Researcher: The target is a transcriptional regulator from Halobacteria, possibly just one domain of it.

Target sequence: MANEKERNPNRNEDTGQYSAGYTPDDALDALRELGGTAGTAEVGEQMGCARRTAYNKLKELYETNRIDSREVGSSRLWMLIDDKE

Starting binder sequence: SRDEELARRLLRLFRALMERPRSKVSADDILFVALRLAYGPDIRGFYRAYKEVDEEAVELAKKVQEALMAGDDRKFEEYAEAFFRRLRELRSR

Predicted complex (target, then binder):
Amino acid sequence: MANEKERNPNRNEDTGQYSAGYTPDDALDALRELGGTAGTAEVGEQMGCARRTAYNKLKELYETNRIDSREVGSSRLWMLIDDKE
Amino acid sequence: SRDEELARRLLRLFRALMERPRSKVSADDILFVALRLAYGPDIRGFYRAYKEVDEEAVELAKKVQEALMAGDDRKFEEYAEAFFRRLRELRSR
Repeated sequence: MANEKERNPNRNEDTGQYSAGYTPDDALDALRELGGTAGTAEVGEQMGCARRTAYNKLKELYETNRIDSREVGSSRLWMLIDDKE
Repeated sequence: SRDEELARRLLRLFRALMERPRSKVSADDILFVALRLAYGPDIRGFYRAYKEVDEEAVELAKKVQEALMAGDDRKFEEYAEAFFRRLRELRSR
């Protein structure tokens, strides 16, 4: 059985973070759960965060070449690019 | 069925993309997205299919696009299911 290192070394330093607790990997996981192709709003719903938060994380994934995107109408579609996931 | 599941997924996706009315979703957008959903992570299969999709599938994508623009979810799902059925038929010869 393992504890978080913050809990073991000194105190439970794990303080709740406001809306800034989301990561690009959270958005990547959400995109995978949605089947690998999704809009920003769907990713946000899956993550449980605001659309703008989801957009920022997806954009980071795109800018680091971890996902792809395409403009559809006036909206942005996000897509996995790996054949093997 | 898988075709029905894909059709419902496609509708949910375009509903999310169309949060505000937009004038420029094309039949090619429908085709692209539908094939992405059908192929999932198989990106090479997707590109091959996108270049080789037949005229009947293209006509169904046009009908899906028209239903989307009309806000007719029932016809959207009907034509999308037919599209995915046609795609499955083509893949099985």

Modeller: All the structures and binding effects here come from computation rather than measurement.

Researcher: How does replacing the binder's Leu13 with His affect the thermodynamic favourability of binding?

Modeller: It is predicted to drop sharply. Leu13, in the first helix, rests against the target's Ala38 and Leu77, and with His there is no reliable bound arrangement. A polar ring probably suits that greasy patch poorly. The starting design remains the template.

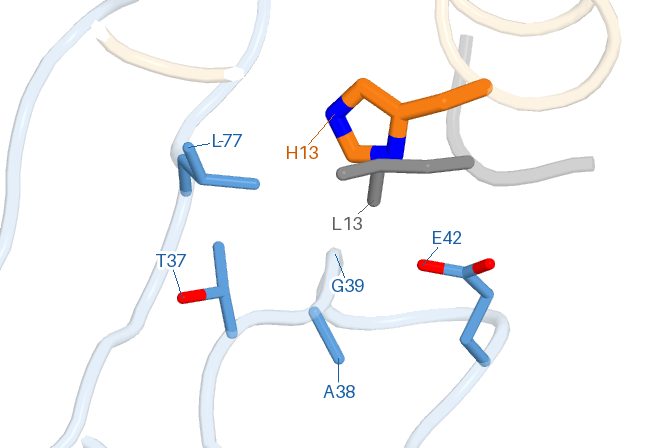
Leu13 to His near the target's Ala38 and Leu77, with the old side chain gray, the new one orange and target residues blue. Throughout, dashed lines are the polar contacts of just the one model drawn; a bond that most other predictions lack is treated as absent in the text.

Researcher: Would a mutant with Leu17 to Trp and Phe32 to Ser outcompete the template?

Modeller: No, it is predicted to lose badly. Leu17 lies against the target's Val72 and Ser75, while Phe32, in the second helix, covers its Arg70 and Met79. The mutant has no convincing placement. Trp may crowd one site and Ser leave the other bare, but their effects can't be separated.

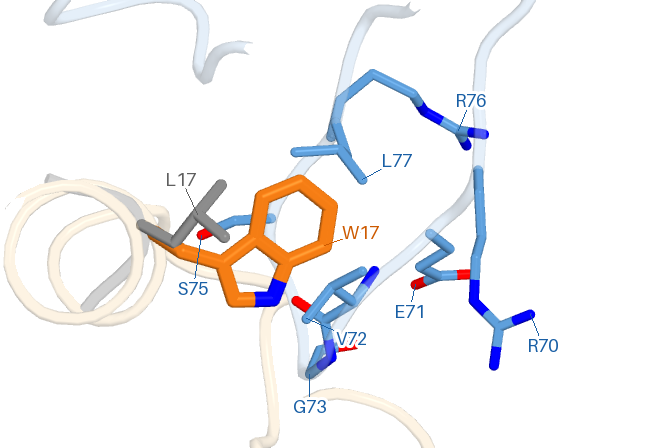
Leu17 to Trp near the target's Val72 and Ser75, with the mutant overlaid on the template's pose.

Researcher: How would you describe the impact of Val33 to Pro on binding?

Modeller: Negative, by the prediction. Val33 only grazes the target's Val72 and Leu77, whereas Pro meets its Glu42 in a different binding orientation. Proline lacks the backbone hydrogen a helix needs, so it may distort the second helix.

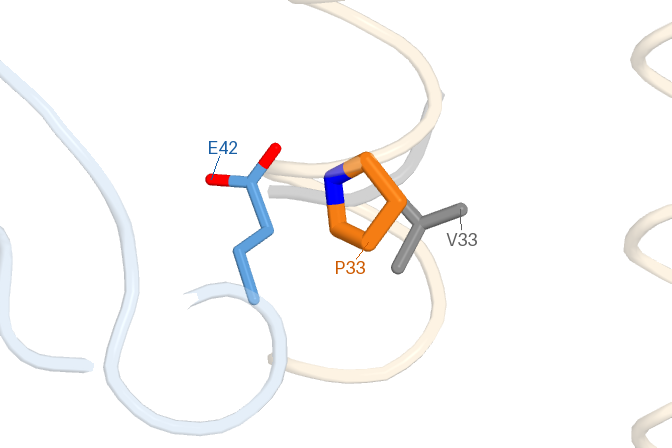
Val33 to Pro beside the target's Glu42, with the old binder overlaid on the new pose.

Researcher: With Leu13 to Ser and Phe14 to Val, would the binder lose grip?

Modeller: Yes, its modelled grip loosens. Ser13 gives up the target's Ala38 and Leu77 and just brushes Glu42, while Val14 loses Phe's contact with Val72. The binder's Phe32 picks up Leu77 and its Tyr50 hydrogen-bonds to Arg70, but that apparently doesn't repay the lost hydrophobic contact.

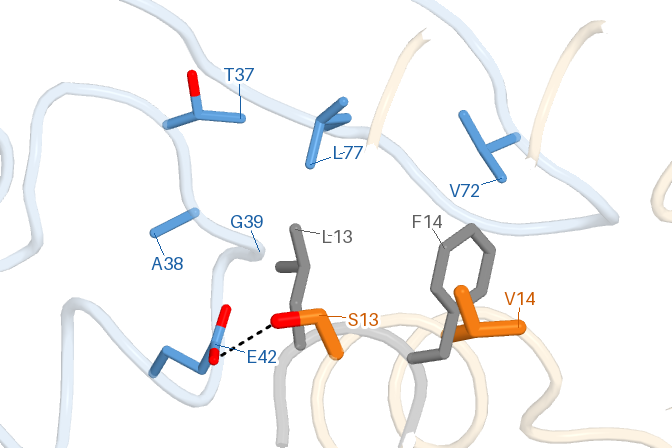
Leu13 to Ser and Phe14 to Val near the target's Ala38, Glu42, Val72 and Leu77.

Researcher: What does Glu5 to Ala do to the favourability of binding?

Modeller: It goes up in the prediction, and this mutant becomes the template. Neither residue at this first-helix position keeps contact with the target, although the binder's Leu17 now also reaches the target's Leu77. Alanine may steady the helix, but the contacts don't clearly explain the gain.

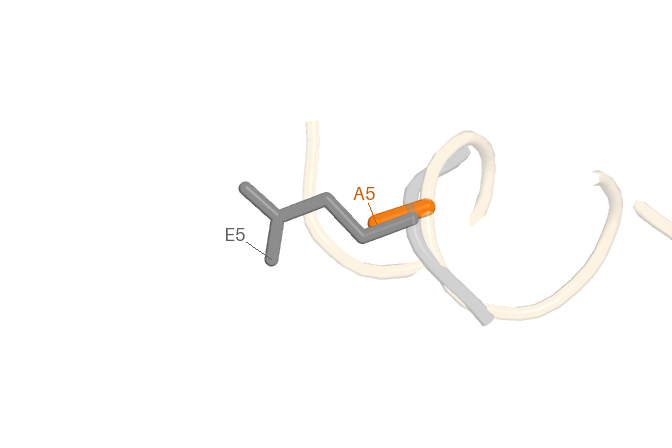
Glu5 to Ala, with no target residue near enough to draw.

Researcher: Would Arg9 to Phe beat this template?

Modeller: No, it is expected to fall far behind. Arg9, in the first helix, hydrogen-bonds to the backbone of the target's Thr37 and forms a salt bridge with Glu42. Phe's ring can do neither, which may be why no dependable complex emerges.

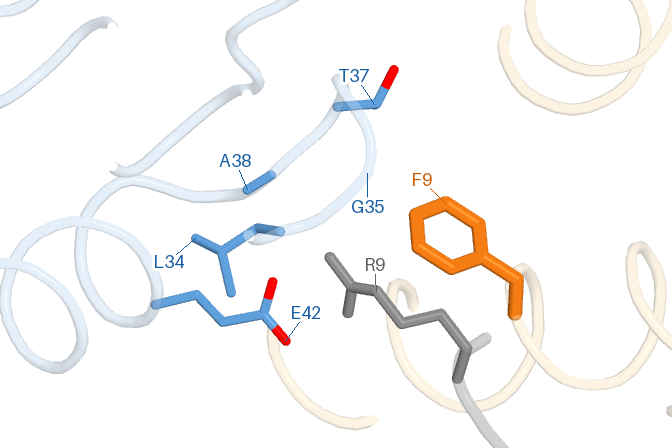
Arg9 to Phe near the target's Thr37 and Glu42.

Researcher: And the impact of Arg9 to Trp?

Modeller: Most likely negative, as modelled, though less so than Phe. Trp gives up both polar links and leans on the target's Gly35. The binder's Ser23 and Val33 gain contacts with Gly73 and Leu77, while its Glu19 loses a salt bridge to Arg51. The extra packing seems an inadequate substitute for charge pairing.

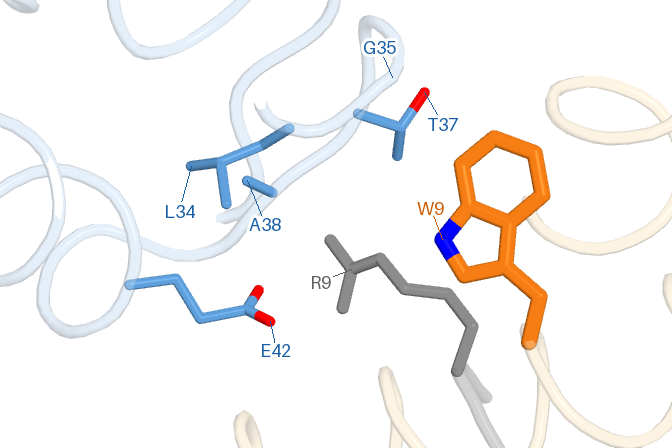
Arg9 to Trp near the target's Gly35, Thr37 and Glu42.

Researcher: Would Leu37 to Lys with Pro41 to Ser weaken the binder's hold?

Modeller: Yes, its predicted hold loosens greatly. Leu37, in the second helix, sits against the target's Thr37, and Pro41, in the following loop, against its Asp83. The mutant finds no trustworthy pose. Either a charge at a packing site or a floppier loop could be responsible.

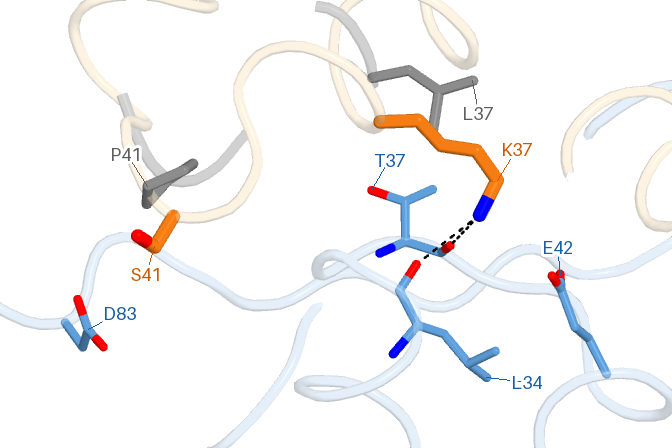
Leu37 to Lys and Pro41 to Ser near the target's Thr37 and Asp83.

Researcher: How does binding favourability respond to Arg9 to Lys plus Phe32 to Ile?

Modeller: The computed favourability falls steeply, and the binder's placement becomes uncertain. Lys keeps the positive charge but may not span the target's Thr37 and Glu42 as arginine's forked tip does. Ile stays hydrophobic but lacks Phe's flat face for Arg70 and Met79. Either could account for the loss.

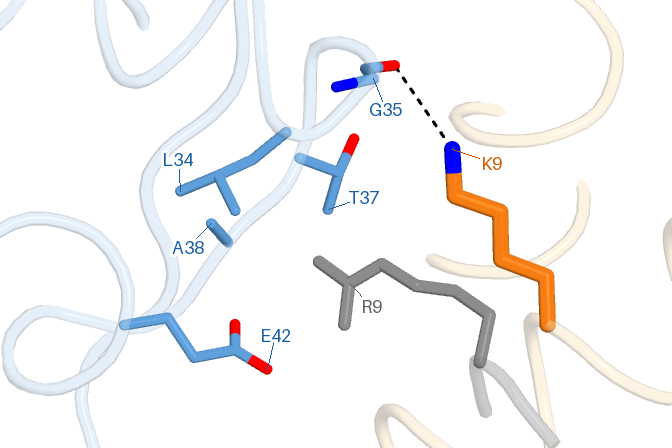
Arg9 to Lys near the target's Thr37 and Glu42.

Researcher: Would Leu13 to Tyr with Asp29 to His win against the template?

Modeller: No, it is predicted to lose by a wide margin, with no credible docking arrangement. Tyr may be too bulky for Leu13's place against the target's Ala38 and Leu77. His also removes the negative charge with which Asp29, in the second helix beside the target's Val72, pairs with Arg70.

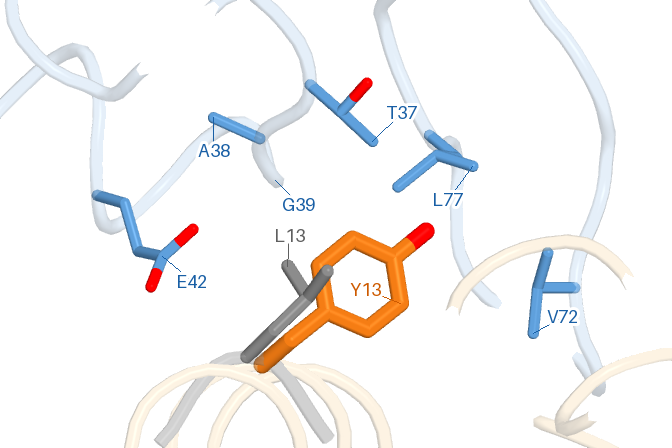
Leu13 to Tyr near the target's Ala38 and Leu77, with the mutant overlaid on the template's pose.

Researcher: What impact do Arg20 to Met and Ile43 to Met have?

Modeller: A negative one, the prediction suggests. The loop residue Arg20 sits near the target's like-charged Arg51; Met instead touches Val72 and Ser75. In the third helix, Met43 loses Ile's contact with the target's Ile81.

The binder also shifts. Its Arg9 abandons Thr37 and Glu42 for Asp83, its Leu13 leaves Ala38, its Arg12 meets Gly35, and its Glu19 approaches the like-charged Glu42. That rearrangement may outweigh any relief from removing the repulsion at Arg51.

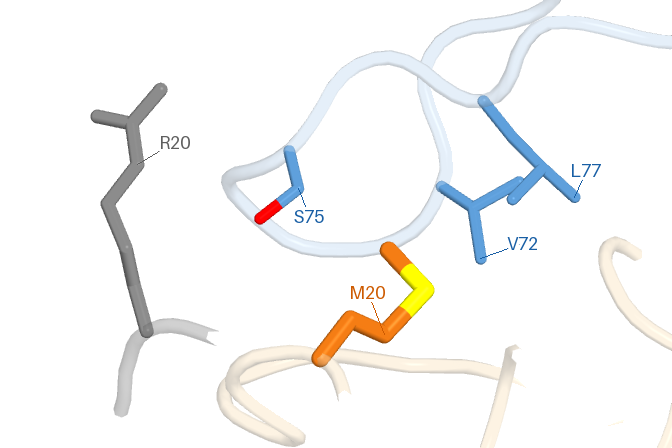
Arg20 to Met near the target's Val72, Ser75 and Leu77, with the old binder overlaid on the new pose.

Researcher: Would Arg9 to Glu with Val25 to Ile cost the binder grip?

Modeller: Yes, a great deal of its predicted grip. Glu9 loses the links to the target's Thr37 and Glu42 and merely skims Leu34. In the loop, Ile25 reaches the target's Val72, where Val only brushed Gly73. The binder's Arg12 takes over the Glu42 salt bridge, and its Leu13 slips off Ala38. Reversing the charge near an acidic residue is the likelier cause, though it isn't isolated.

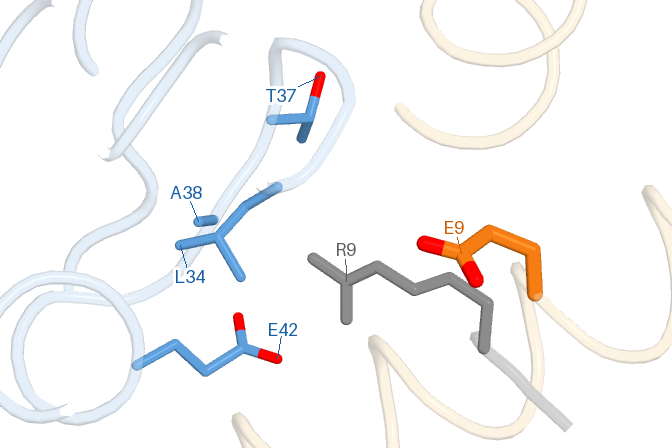
Arg9 to Glu near the target's Leu34, Thr37 and Glu42.

Researcher: How do Leu13 to Ala and Val33 to Ala affect the favourability of binding?

Modeller: It is computed to go down a long way, with no well-defined complex. Leu13 contacts the target's Ala38 and Leu77, and Val33 lightly touches Val72 and Leu77. Shortening both probably leaves a hollow over this hydrophobic surface.

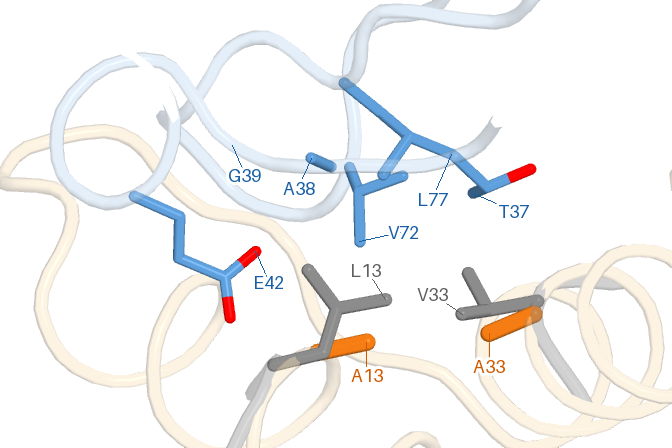
Leu13 to Ala and Val33 to Ala near the target's Ala38, Val72 and Leu77, with the mutant overlaid on the template's pose.

Researcher: Would Asp29 to Gln outcompete the template?

Modeller: No, it is predicted to lose heavily. Asp29 forms a salt bridge with the target's Arg70 and nestles against Val72; with Gln, the binder can't be placed reliably. Gln is polar but neutral and longer, so this site probably needs the negative charge, the short reach or both.

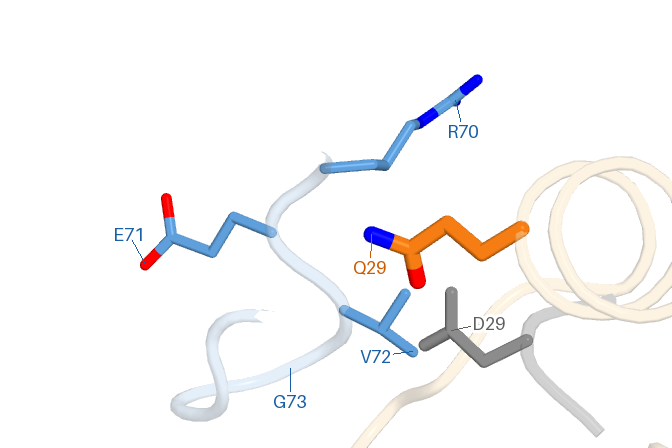
Asp29 to Gln near the target's Arg70 and Val72.

Researcher: How would you describe the impact of Arg20 to Asp with Pro41 to Phe?

Modeller: Positive, as predicted, so this is the new template. Asp20 removes the positive charge near the target's Arg51 and lightly touches Ser74. Phe41 trades Pro's contact with Asp83 for a hydrophobic one with Leu80, and the binder's Ser23 gains a hydrogen bond to the backbone of Ser74. Less repulsion and better packing could both help, but neither replacement can take the credit alone.

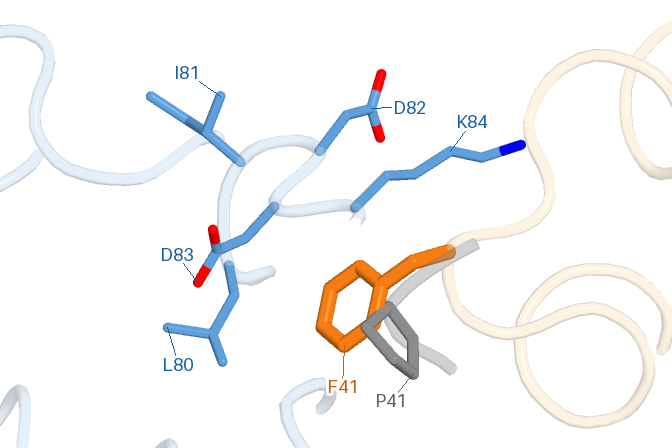
Pro41 to Phe near the target's Leu80 and Asp83.

Researcher: With Ala16 to Ser and Met18 to Ala, would the binder lose grip?

Modeller: No, its modelled grip tightens, and the template takes both first-helix replacements. Ala16 rests on the target's Glu42, whereas Ser just grazes Ala41 and Ser75. Position 18 has no lasting target contact either way.

The binder's Arg9 adds a hydrogen bond to the backbone of Leu34, and its Ser23 gains contact with Gly73 and another hydrogen bond to Ser74, although its Leu13 leaves Ala38. The benefit looks indirect and can't be assigned to either replacement.

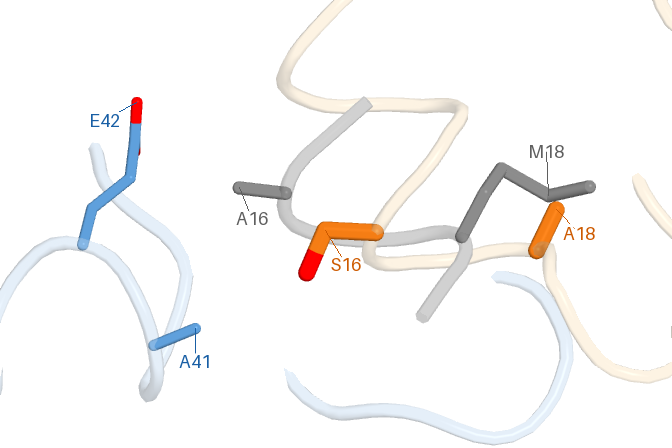
Ala16 to Ser and Met18 to Ala, with the target's Ala41 and Glu42.

Researcher: Which design is best overall?

Modeller: This latest template, carrying Glu5 to Ala, Ala16 to Ser, Met18 to Ala, Arg20 to Asp and Pro41 to Phe. It is predicted to bind far better than the starting design, with a confidently modelled interface.

Its sequence is: SRDEALARRLLRLFRSLAEDPRSKVSADDILFVALRLAYGFDIRGFYRAYKEVDEEAVELAKKVQEALMAGDDRKFEEYAEAFFRRLRELRSR

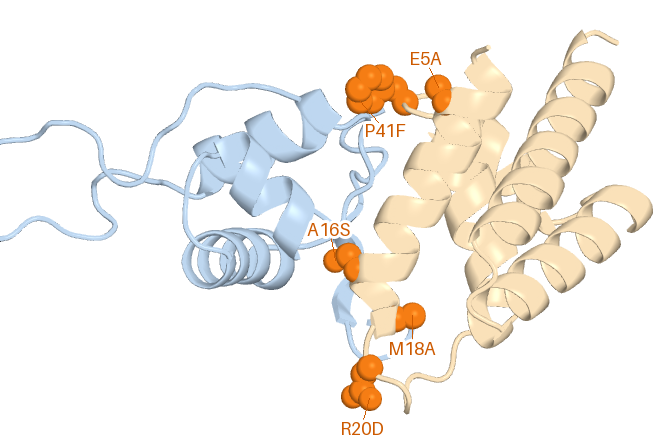
The final complex, with the target pale blue, the binder pale orange and the side chains that differ from the start as orange spheres.

Researcher: What does this target want from a binder?

Modeller: The predictions favour a hydrophobic centre bordered by matched charges. The binder's Leu13, Phe14, Leu17 and Phe32 together cover the target's Val72, Leu77 and Met79. Arginine at binder position 9 pairs with Glu42 and hydrogen-bonds to the backbone of Leu34 and Thr37, while aspartates at 28 and 29 pair with Arg70.

At the edges, the binder's small, polar Ser23 engages Gly73 and Ser74, and its Arg36 and Leu37 meet Thr37. Its aromatic Phe41 and aliphatic Ile43 lie against Leu80, and its Arg44 pairs with Asp82, though these edge positions were never varied alone.

The predictions argue against aromatic or acidic residues at binder position 9, neutralising Asp29 and putting proline in the second helix. Mutants that shrink or enlarge Leu13, or replace Phe32, also fare poorly, mostly alongside other replacements. The favoured designs keep those central residues and adjust their surroundings, including dropping the positive charge near the target's Arg51.